Engineer: The target is a polymerase beta nucleotidyltransferase domain-containing protein from Bacteroidota: MVIKENYCRAEEIGLSNEDLNKIRLVFTSFSKIEQVLLYGSRAKGSAKTYSDIDITLIGDYLDLNTKYNLDLALDDLYLPYTFDISIFSNIDNPDLLSHIERMGKLLYTI

The starting antibody Fv, with heavy (HC) and light (LC) chains each numbered sequentially, is: VH: QVQLVQSGAEVKKPGASVKVSCKAFGYTSDIYMIHWVRQAPGQGLEWVGWIRMIPPLANYAQKFQGRVTMTRDTSISTAYMELSRLRSDDTAVYYCARLPLAKSKQNIWGQGTMVTVSS VL: DIQMTQSPSSVSASVGDRVTIACRASESYIAIRNWYQQRPGKAPQLLIYADFRLQSGVPSRFSGSGSGTDFTLTINSLQPEDFATYYCQQQLLLHTTFGGGTKLEIK

Co-folded model of the target and the binder:
């Protein structure tokens, strides 16, 4: 487990505390999601105001229904961001995997 | 309940190769990531690498790059680890294991396969 | 290169003693930190996962804690069945590293 004090702060990833809290609250309703890692420009600190929110889901029993329903729930927040959602265990791209390991930030854990 | 059963003990000469199998029984319809961990006699645990069953991907500890190959056959729920150019210091028990991912407490180890490398 | 330093390498203790085993990772990445118990001739058994969570069937005299690169296993009031070798593990997203082990022996 990544320790809770290792949660990324909203300012580190270019989000308001209010938006980050809303996003994290959505994850709590998905019991199969054990961790959510942020990657991409927001994890690197190079994000622009409305850059995509690139996240990958960690859990042993995640399926496409979970990903689909999460996408809908995040969309219902009516935030001005596009979420790019993947399941970590399905990622094939070695460069992406290396990026997530080096630069990924903990967005949520149970 | 998932169980991992490994192939039997092997005796090899230096320079040979060994291929160890790890067959999963029980609930096997999911994607499995199988780790390989070895333990030389009287020594600690040493991670060799992992193989993901579907979609296939393997990742190896730097020490074993170029000597280890991990493969799988999803039709029989079996993972394989092959170690080439064997040396006497490759003598160890080789375990396959399903280790925790994130906060999952799923932890399943095979019974181990003794590989002895001697002249 | 990620290294795990586990200390002590061995410890002699009596039934009823309190023992603390420490691990230090060389760098701090996003990682899962686990503890395993291994009896001679057996595969390792998960004891503590995700720093402090007890595996099913593990007695409450076992506890884990961690901060940053440092994490510990504590056994309160040792029992005869606790004399074994203990390993820490750091599981990164792509790589895993085990500590060198701590052999816990009866005094």
């Amino acid at each position: 487990m990544v320790i809770k004090e290792n949660y990324c702060r909203a300012e580190e990833i270019g989000l308001s505390n209010e938006d980050l809290n809303k996003i994290r609250l959505v994850f709590t309703s998905f019991s199969k999601i054990e961790q959510v890692l942020l990657y991409g420009s927001r994890a690197k600190g190079s994000a622009k105001t409305y850059s995509d929110i690139d996240i990958t889901l960690i859990g042993d029993y995640l399926d496409l229904n979970t990903k689909y329903n999460l996408d809908l729930a995040l969309d219902d927040l009516y935030l001005p961001y596009t979420f790019d959602i993947s399941i970590f265990s399905n990622i094939d791209n070695p460069d992406l995997l290396s990026h997530i390991e080096r630069m990924g930030k903990l967005l949520y854990t149970i | 309940q998932v169980q991992l059963v490994q192939s039997g003990a092997e005796v090899k000469k230096p320079g040979a190769s060994v291929k160890v199998s790890c067959k999963a029984f029980g609930y096997t319809s999911d994607i499995y990531m199988i780790h390989w961990v070895r333990q030389a006699p009287g020594q600690g645990l040493e991670w060799v690498g992992w193989i993901r069953m579907i979609p296939p991907l393997a990742n190896y500890a730097q020490k074993f790059q170029g000597r280890v190959t991990m493969t799988r056959d999803t039709s029989i729920s079996t993972a394989y680890m092959e170690l080439s150019r064997l040396r006497s210091d490759d003598t160890a028990v080789y375990y396959c294991a399903r280790l925790p991912l994130a906060k999952s407490k799923q932890n399943i180890w095979g019974q181990g396969t003794m590989v002895t490398v001697s002249s | 290169d990620i290294q795990m330093t586990q200390s002590p390498s061995s410890v002699s203790a009596s039934v009823g003693d309190r023992v603390t085993i420490a691990c230090r990772a060389s760098e701090s990445y996003i990682a899962i930190r686990n503890w395993y118990q291994q009896r001679p001739g057996k595969a390792p058994q998960l004891l503590i996962y995700a720093d402090f969570r007890l595996q099913s069937g593990v007695p409450s005299r076992f506890s884990g804690s961690g901060s940053g690169t440092d994490f510990t296993l504590t056994i309160n009031s040792l029992q005869p069945e606790d004399f074994a070798t203990y390993y820490c593990q750091q599981q990164l997203l792509l790589h895993t590293t085990f500590g060198g082990g701590t052999k816990l022996e009866i005094k």

Analyst: All structures and binding effects here are computed predictions, not measurements.

Engineer: Do HC L57V and LC I32S give better predicted affinity than the starting template has?

Analyst: No, poorer, so the template stays. HC L57 grazes target I91, D92 and L97, while LC I32 has no steady contact. The candidate cannot be placed confidently, and those slight contacts don't explain why.

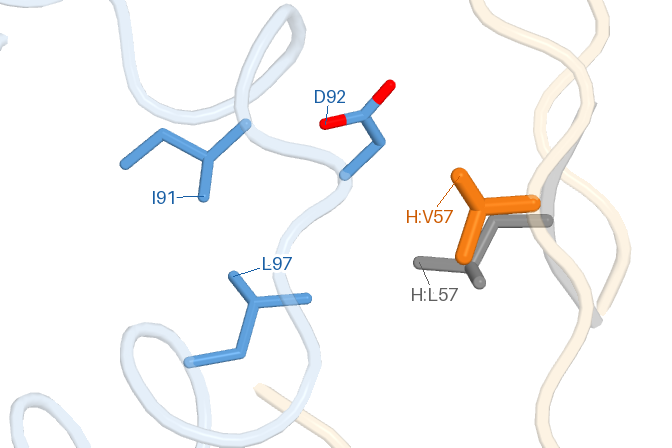
HC L57V beside target I91, D92 and L97, with the old side chain gray, the new one orange and target residues blue. Here and below, any dashes link polar atoms that lie close in one sampled model; a bond that most other predictions lack is treated as absent in the text.

Engineer: Is the antibody predicted to bind better with HC R52N and LC H95T?

Analyst: No, worse. HC R52 forms a salt bridge with target D92 and hydrogen-bonds to the S89 and I91 backbone, while LC H95 hydrogen-bonds to target E101. No reliable pose emerges. Asparagine lacks arginine's charge and reach, but either replacement could be responsible.

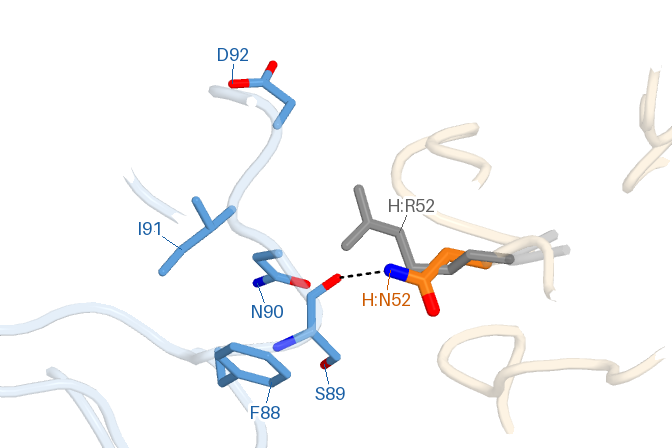
HC R52N with target S89, I91 and D92.

Engineer: What would you expect from LC L92K with LC L93R?

Analyst: Weaker binding, likely. LC L92 only brushes target E101, but LC L93 nestles against target L37, F88, I100 and E101. That largely hydrophobic patch probably accommodates a charged arginine poorly, though the candidate's pose is too uncertain to show it.

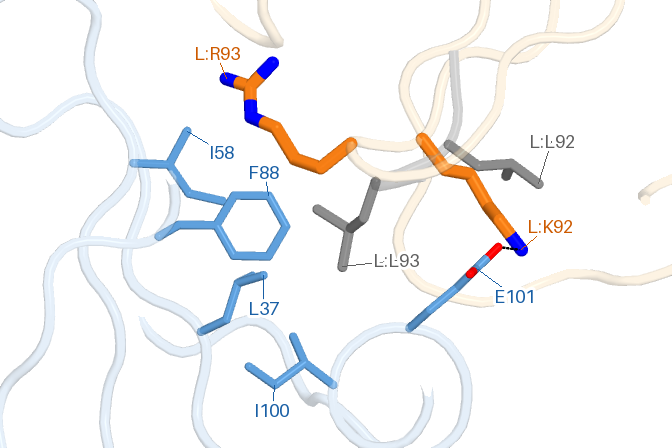
LC L92K and L93R with target L37, F88, I100 and E101.

Engineer: Quick check on HC R52N with LC L92G: gain, loss, or wash?

Analyst: A predicted loss, so the starting template remains. There is no trustworthy pose, but removing HC R52's salt bridge to target D92 plausibly costs more than disturbing LC L92's glancing contact.

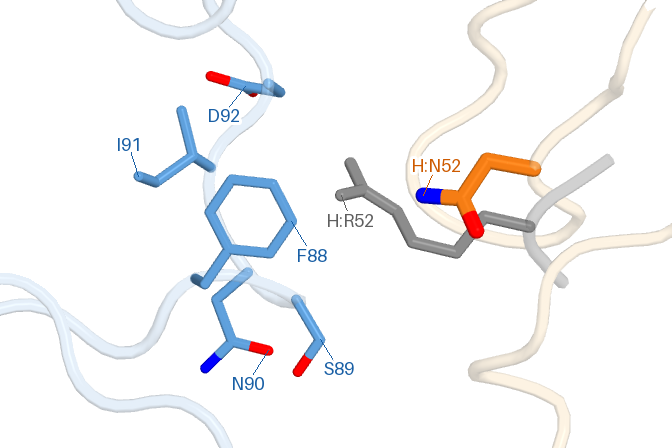
HC R52N beside the target stretch from F88 to D92.

Engineer: Classify predicted binding with LC I30L and LC L92G: increased, decreased, or unchanged.

Analyst: Increased, and this candidate becomes the template. LC I30 rested on target K105, whereas leucine lies against target M1, L37 and G104. LC G92 still skims target E101, and LC Y29 now packs there. Leucine's different branching may fit this nonpolar surface better, although the replacements aren't separated.

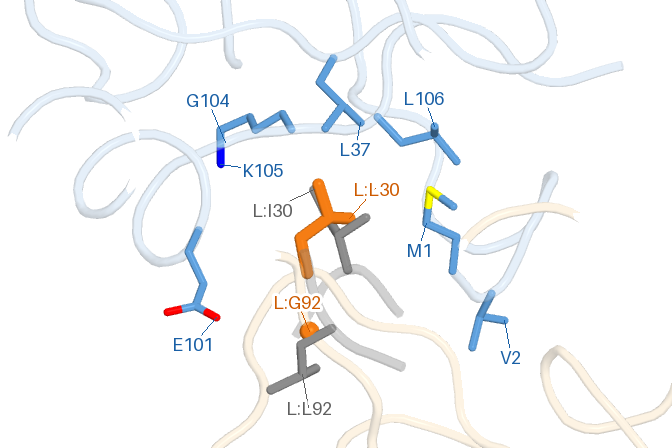
LC I30L and L92G with target M1, L37, E101, G104 and K105.

Engineer: Do HC A102R and LC D51F improve on the template's modelled affinity?

Analyst: No, it is poorer. HC position 102 trades packing on target E34 for packing and a hydrogen bond with Q35, and LC position 51 moves from target V2 to I3. The pose shifts, breaking HC R52's salt bridge and the packing of LC Y29 and I32. Those losses may outweigh the new bonds.

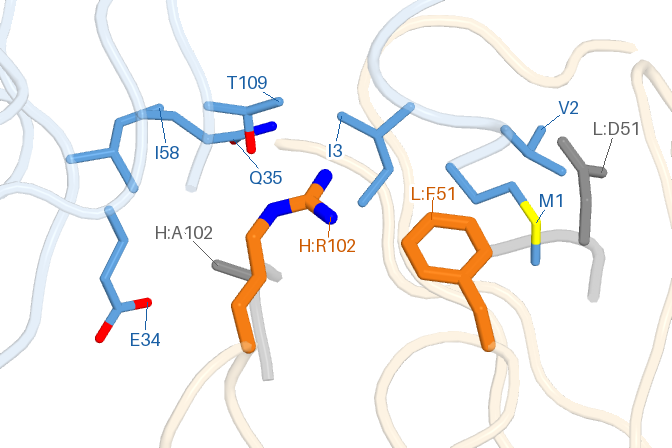
HC A102R and LC D51F with target V2, I3, E34 and Q35.

Engineer: Is binding predicted to be better with HC I31N, HC P100K and LC A31S?

Analyst: Yes, better, and all three carry forward. Neither HC position had a steady contact before. Now HC N31 hydrogen-bonds to the target D60 backbone, and HC K100 forms salt bridges with target E34 and D60. LC position 31 loses its backbone bond to target M1, while LC L94 gains packing on target F88. Complementing the acidic patch is a plausible reason, but the credit belongs to the set.

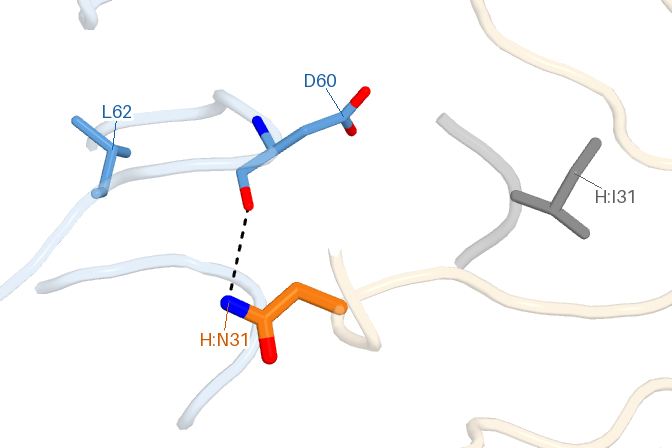
HC I31N near target D60 and L62, with the old binder overlaid on the new pose.

Engineer: What would you expect if HC P55T and LC Y29P were applied?

Analyst: Stronger binding, probably, making this the new template. HC P55 packed against target N90 and LC Y29 against target E101, and their successors make only faint contacts. However, LC L30 gains packing on target G104, K105 and L106. Proline may hold CDR-L1 in a shape that seats its neighbour better, though the threonine could also contribute.

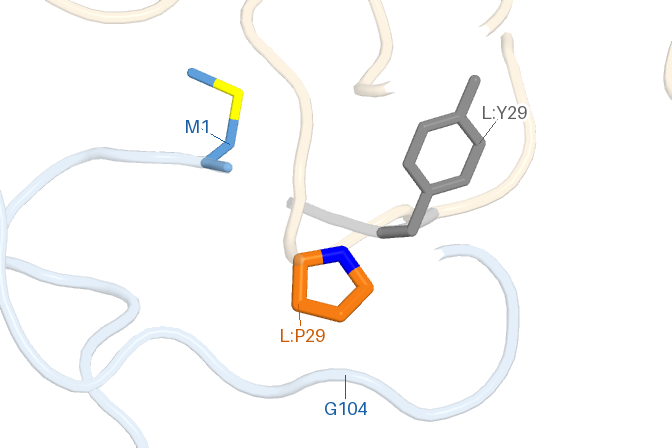
LC Y29P near target M1 and G104, with the old binder overlaid on the new pose.

Engineer: HC M33F with HC S104R: gain, loss, or wash?

Analyst: A computed loss. Neither original residue engages the target steadily. HC F33 just reaches target F88, and HC R104 finds no partner, so the contacts leave this result unexplained.

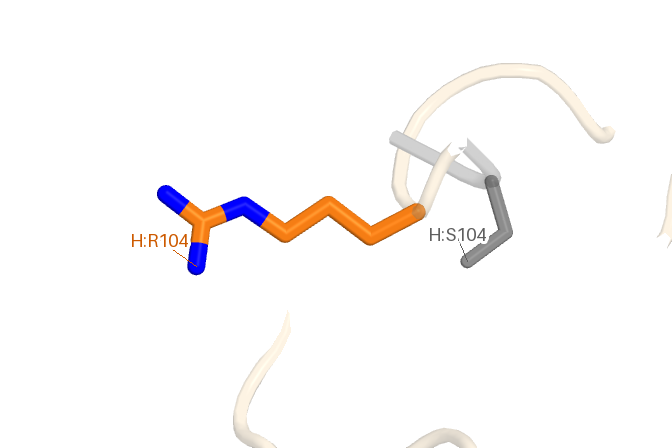
HC S104R, with no target residue near enough to draw.

Engineer: Is expected binding increased, decreased, or unchanged by LC S31I and LC D51Y?

Analyst: Decreased. LC position 31 has no stable contact either way, and LC Y51 merely brushes target V2, where aspartate had no steady partner. Meanwhile LC L30 loses target K105, so the added bulk may unsettle nearby packing.

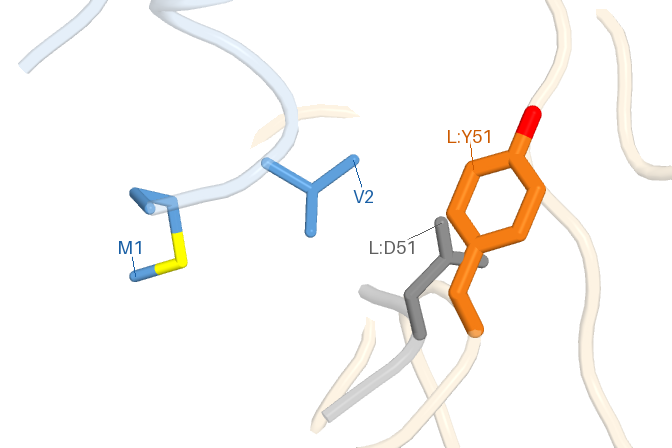
LC D51Y with target M1 and V2.

Engineer: Do HC S104R, LC R33L and LC H95T give better predicted affinity than the template?

Analyst: No, poorer. HC R104 grazes target I110, and LC position 33 remains unengaged. LC T95 hydrogen-bonds to target E101 but lacks histidine's packing. Although HC Y27 gains a bond to target D60, HC A102 loses target Q35 and LC L30 loses target K105 and L106, suggesting a looser fit.

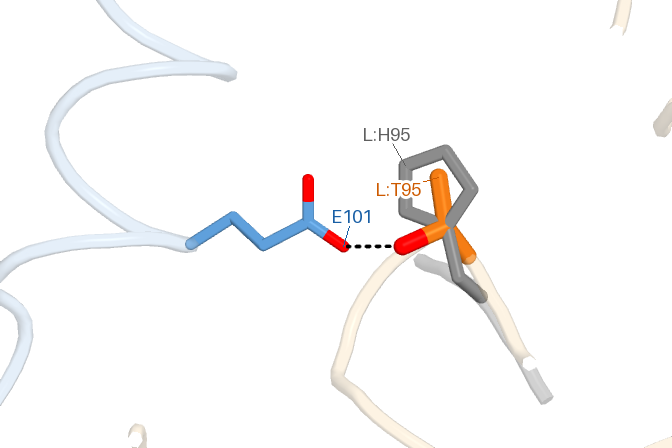
LC H95T with target E101.

Engineer: Does the modelled antibody bind better with LC S28R and LC L30Q?

Analyst: No, worse. LC position 28 has no lasting contact before or after. LC Q30 keeps target L37 and L106 but gives up G104 and K105. A polar amide probably suits this surface less well than leucine does.

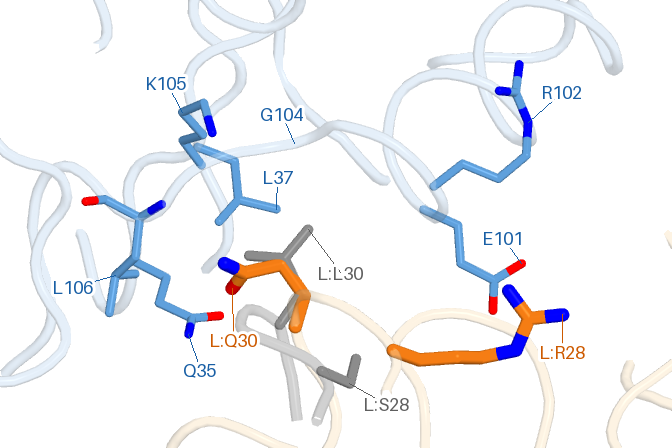
LC S28R and L30Q with target L37, G104, K105 and L106.

Engineer: What would you expect from HC K103L and LC R33L?

Analyst: Roughly unchanged binding, so the template is kept. HC K103 leans on target I110, while leucine only skims target E34. LC position 33 is unengaged with either side chain. Neither positive charge seems essential.

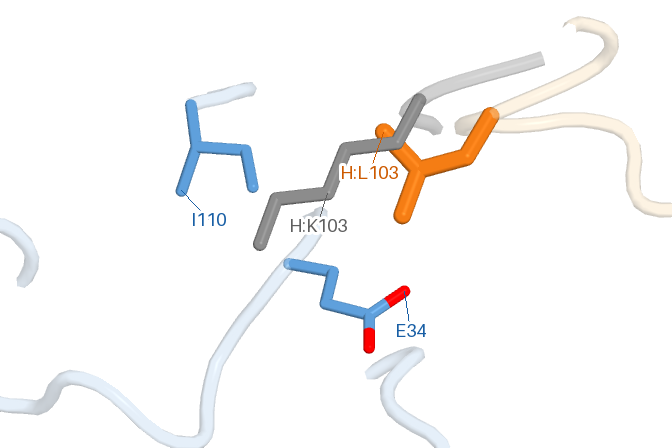
HC K103L with target E34 and I110.

Engineer: Quick check on HC A102G with LC L30F: gain, loss, or wash?

Analyst: A predicted loss. HC A102 packs against target Q35, whereas glycine makes only glancing contact with target M1, V2 and Q35. LC F30 keeps leucine's partners. The missing methyl or a more flexible CDR-H3 may be responsible, but the larger ring could also fit less well.

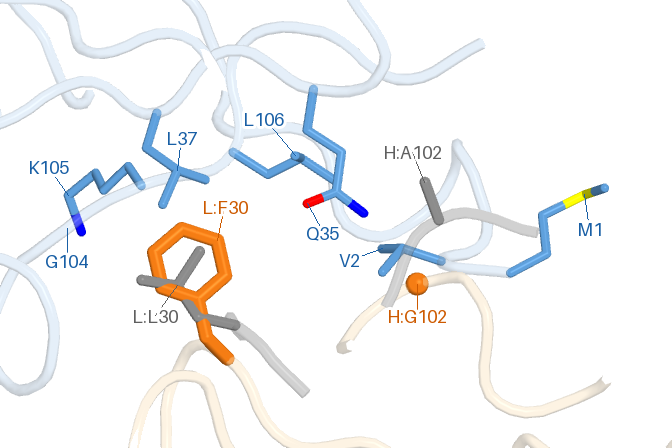
HC A102G and LC L30F with target Q35, L37 and G104 through L106.

Engineer: How would you classify the predicted effect of LC S28Y with LC L94D?

Analyst: Binding is greatly decreased. LC S28 has no steady partner, but LC L94 sits against target F88, L97 and E101. Aspartate would put a negative charge beside hydrophobic side chains and a glutamate. That is the likely cause, though the candidate has no dependable pose.

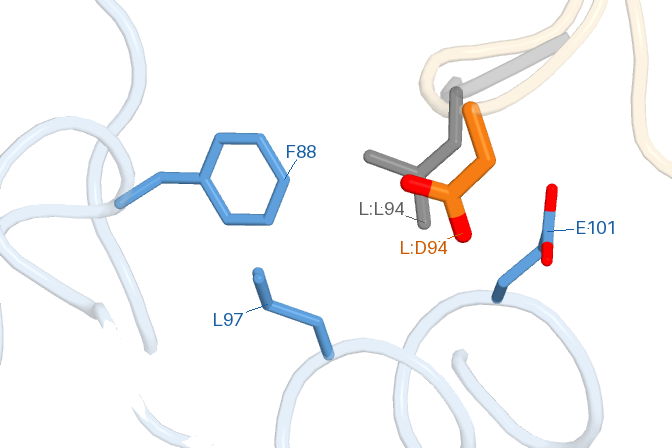
LC L94D with target F88, L97 and E101, the candidate overlaid on the earlier design's pose.

Engineer: Do HC R52N and LC H95T improve predicted affinity on the present template?

Analyst: No, it is far poorer. HC N52 keeps the hydrogen bond to the target S89 backbone but loses the I91 bond and D92 salt bridge. LC T95 bonds to target E101 without packing there, and LC L30 loses target K105. New packing by HC T55 and L57 apparently cannot compensate. Every candidate containing HC R52N or LC H95T fares worse, though neither appears alone.

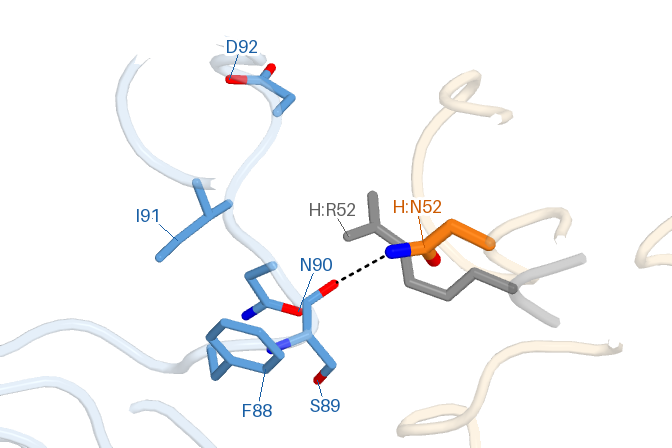
HC R52N with target S89, N90, I91 and D92.

Engineer: Which design is best overall?

Analyst: The one carrying HC I31N, P55T and P100K with LC Y29P, I30L, A31S and L92G. It is predicted to bind far better than the start, with moderate confidence in its interface: VH: QVQLVQSGAEVKKPGASVKVSCKAFGYTSDNYMIHWVRQAPGQGLEWVGWIRMITPLANYAQKFQGRVTMTRDTSISTAYMELSRLRSDDTAVYYCARLKLAKSKQNIWGQGTMVTVSS VL: DIQMTQSPSSVSASVGDRVTIACRASESPLSIRNWYQQRPGKAPQLLIYADFRLQSGVPSRFSGSGSGTDFTLTINSLQPEDFATYYCQQQGLLHTTFGGGTKLEIK

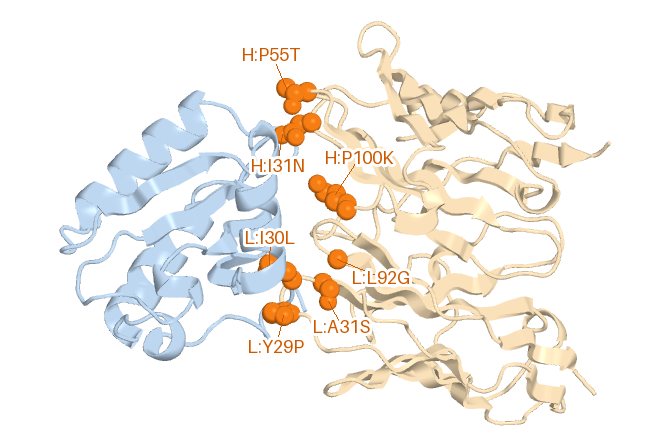
The final complex, with the target pale blue, the binder pale orange and side chains that differ from the start as orange spheres.

Engineer: What does this target want from a binder?

Analyst: The predictions favor hydrophobic packing from the light chain and polar recognition from the heavy chain. Leucines at LC 93 and 94 cover target L37, F88, L97 and I100, and leucine at LC 30 extends that cover to target G104 through L106. Histidine at LC 95 both bonds to and packs against target E101.

They also favor long, positive side chains facing the target's acids: HC R52 at target D92, HC K100 at target E34 and D60, and HC R98 at target D60. Small polar HC T28, S29 and N31 add hydrogen bonds along target G59 to Y61, and compact HC A102 rests on target Q35.

Since the replacements come in groups, cautions about single positions are inferences. The predictions argue against charge at LC 93 or 94, glutamine or phenylalanine at LC 30, arginine or glycine at HC 102, and shortening HC R52 or LC H95.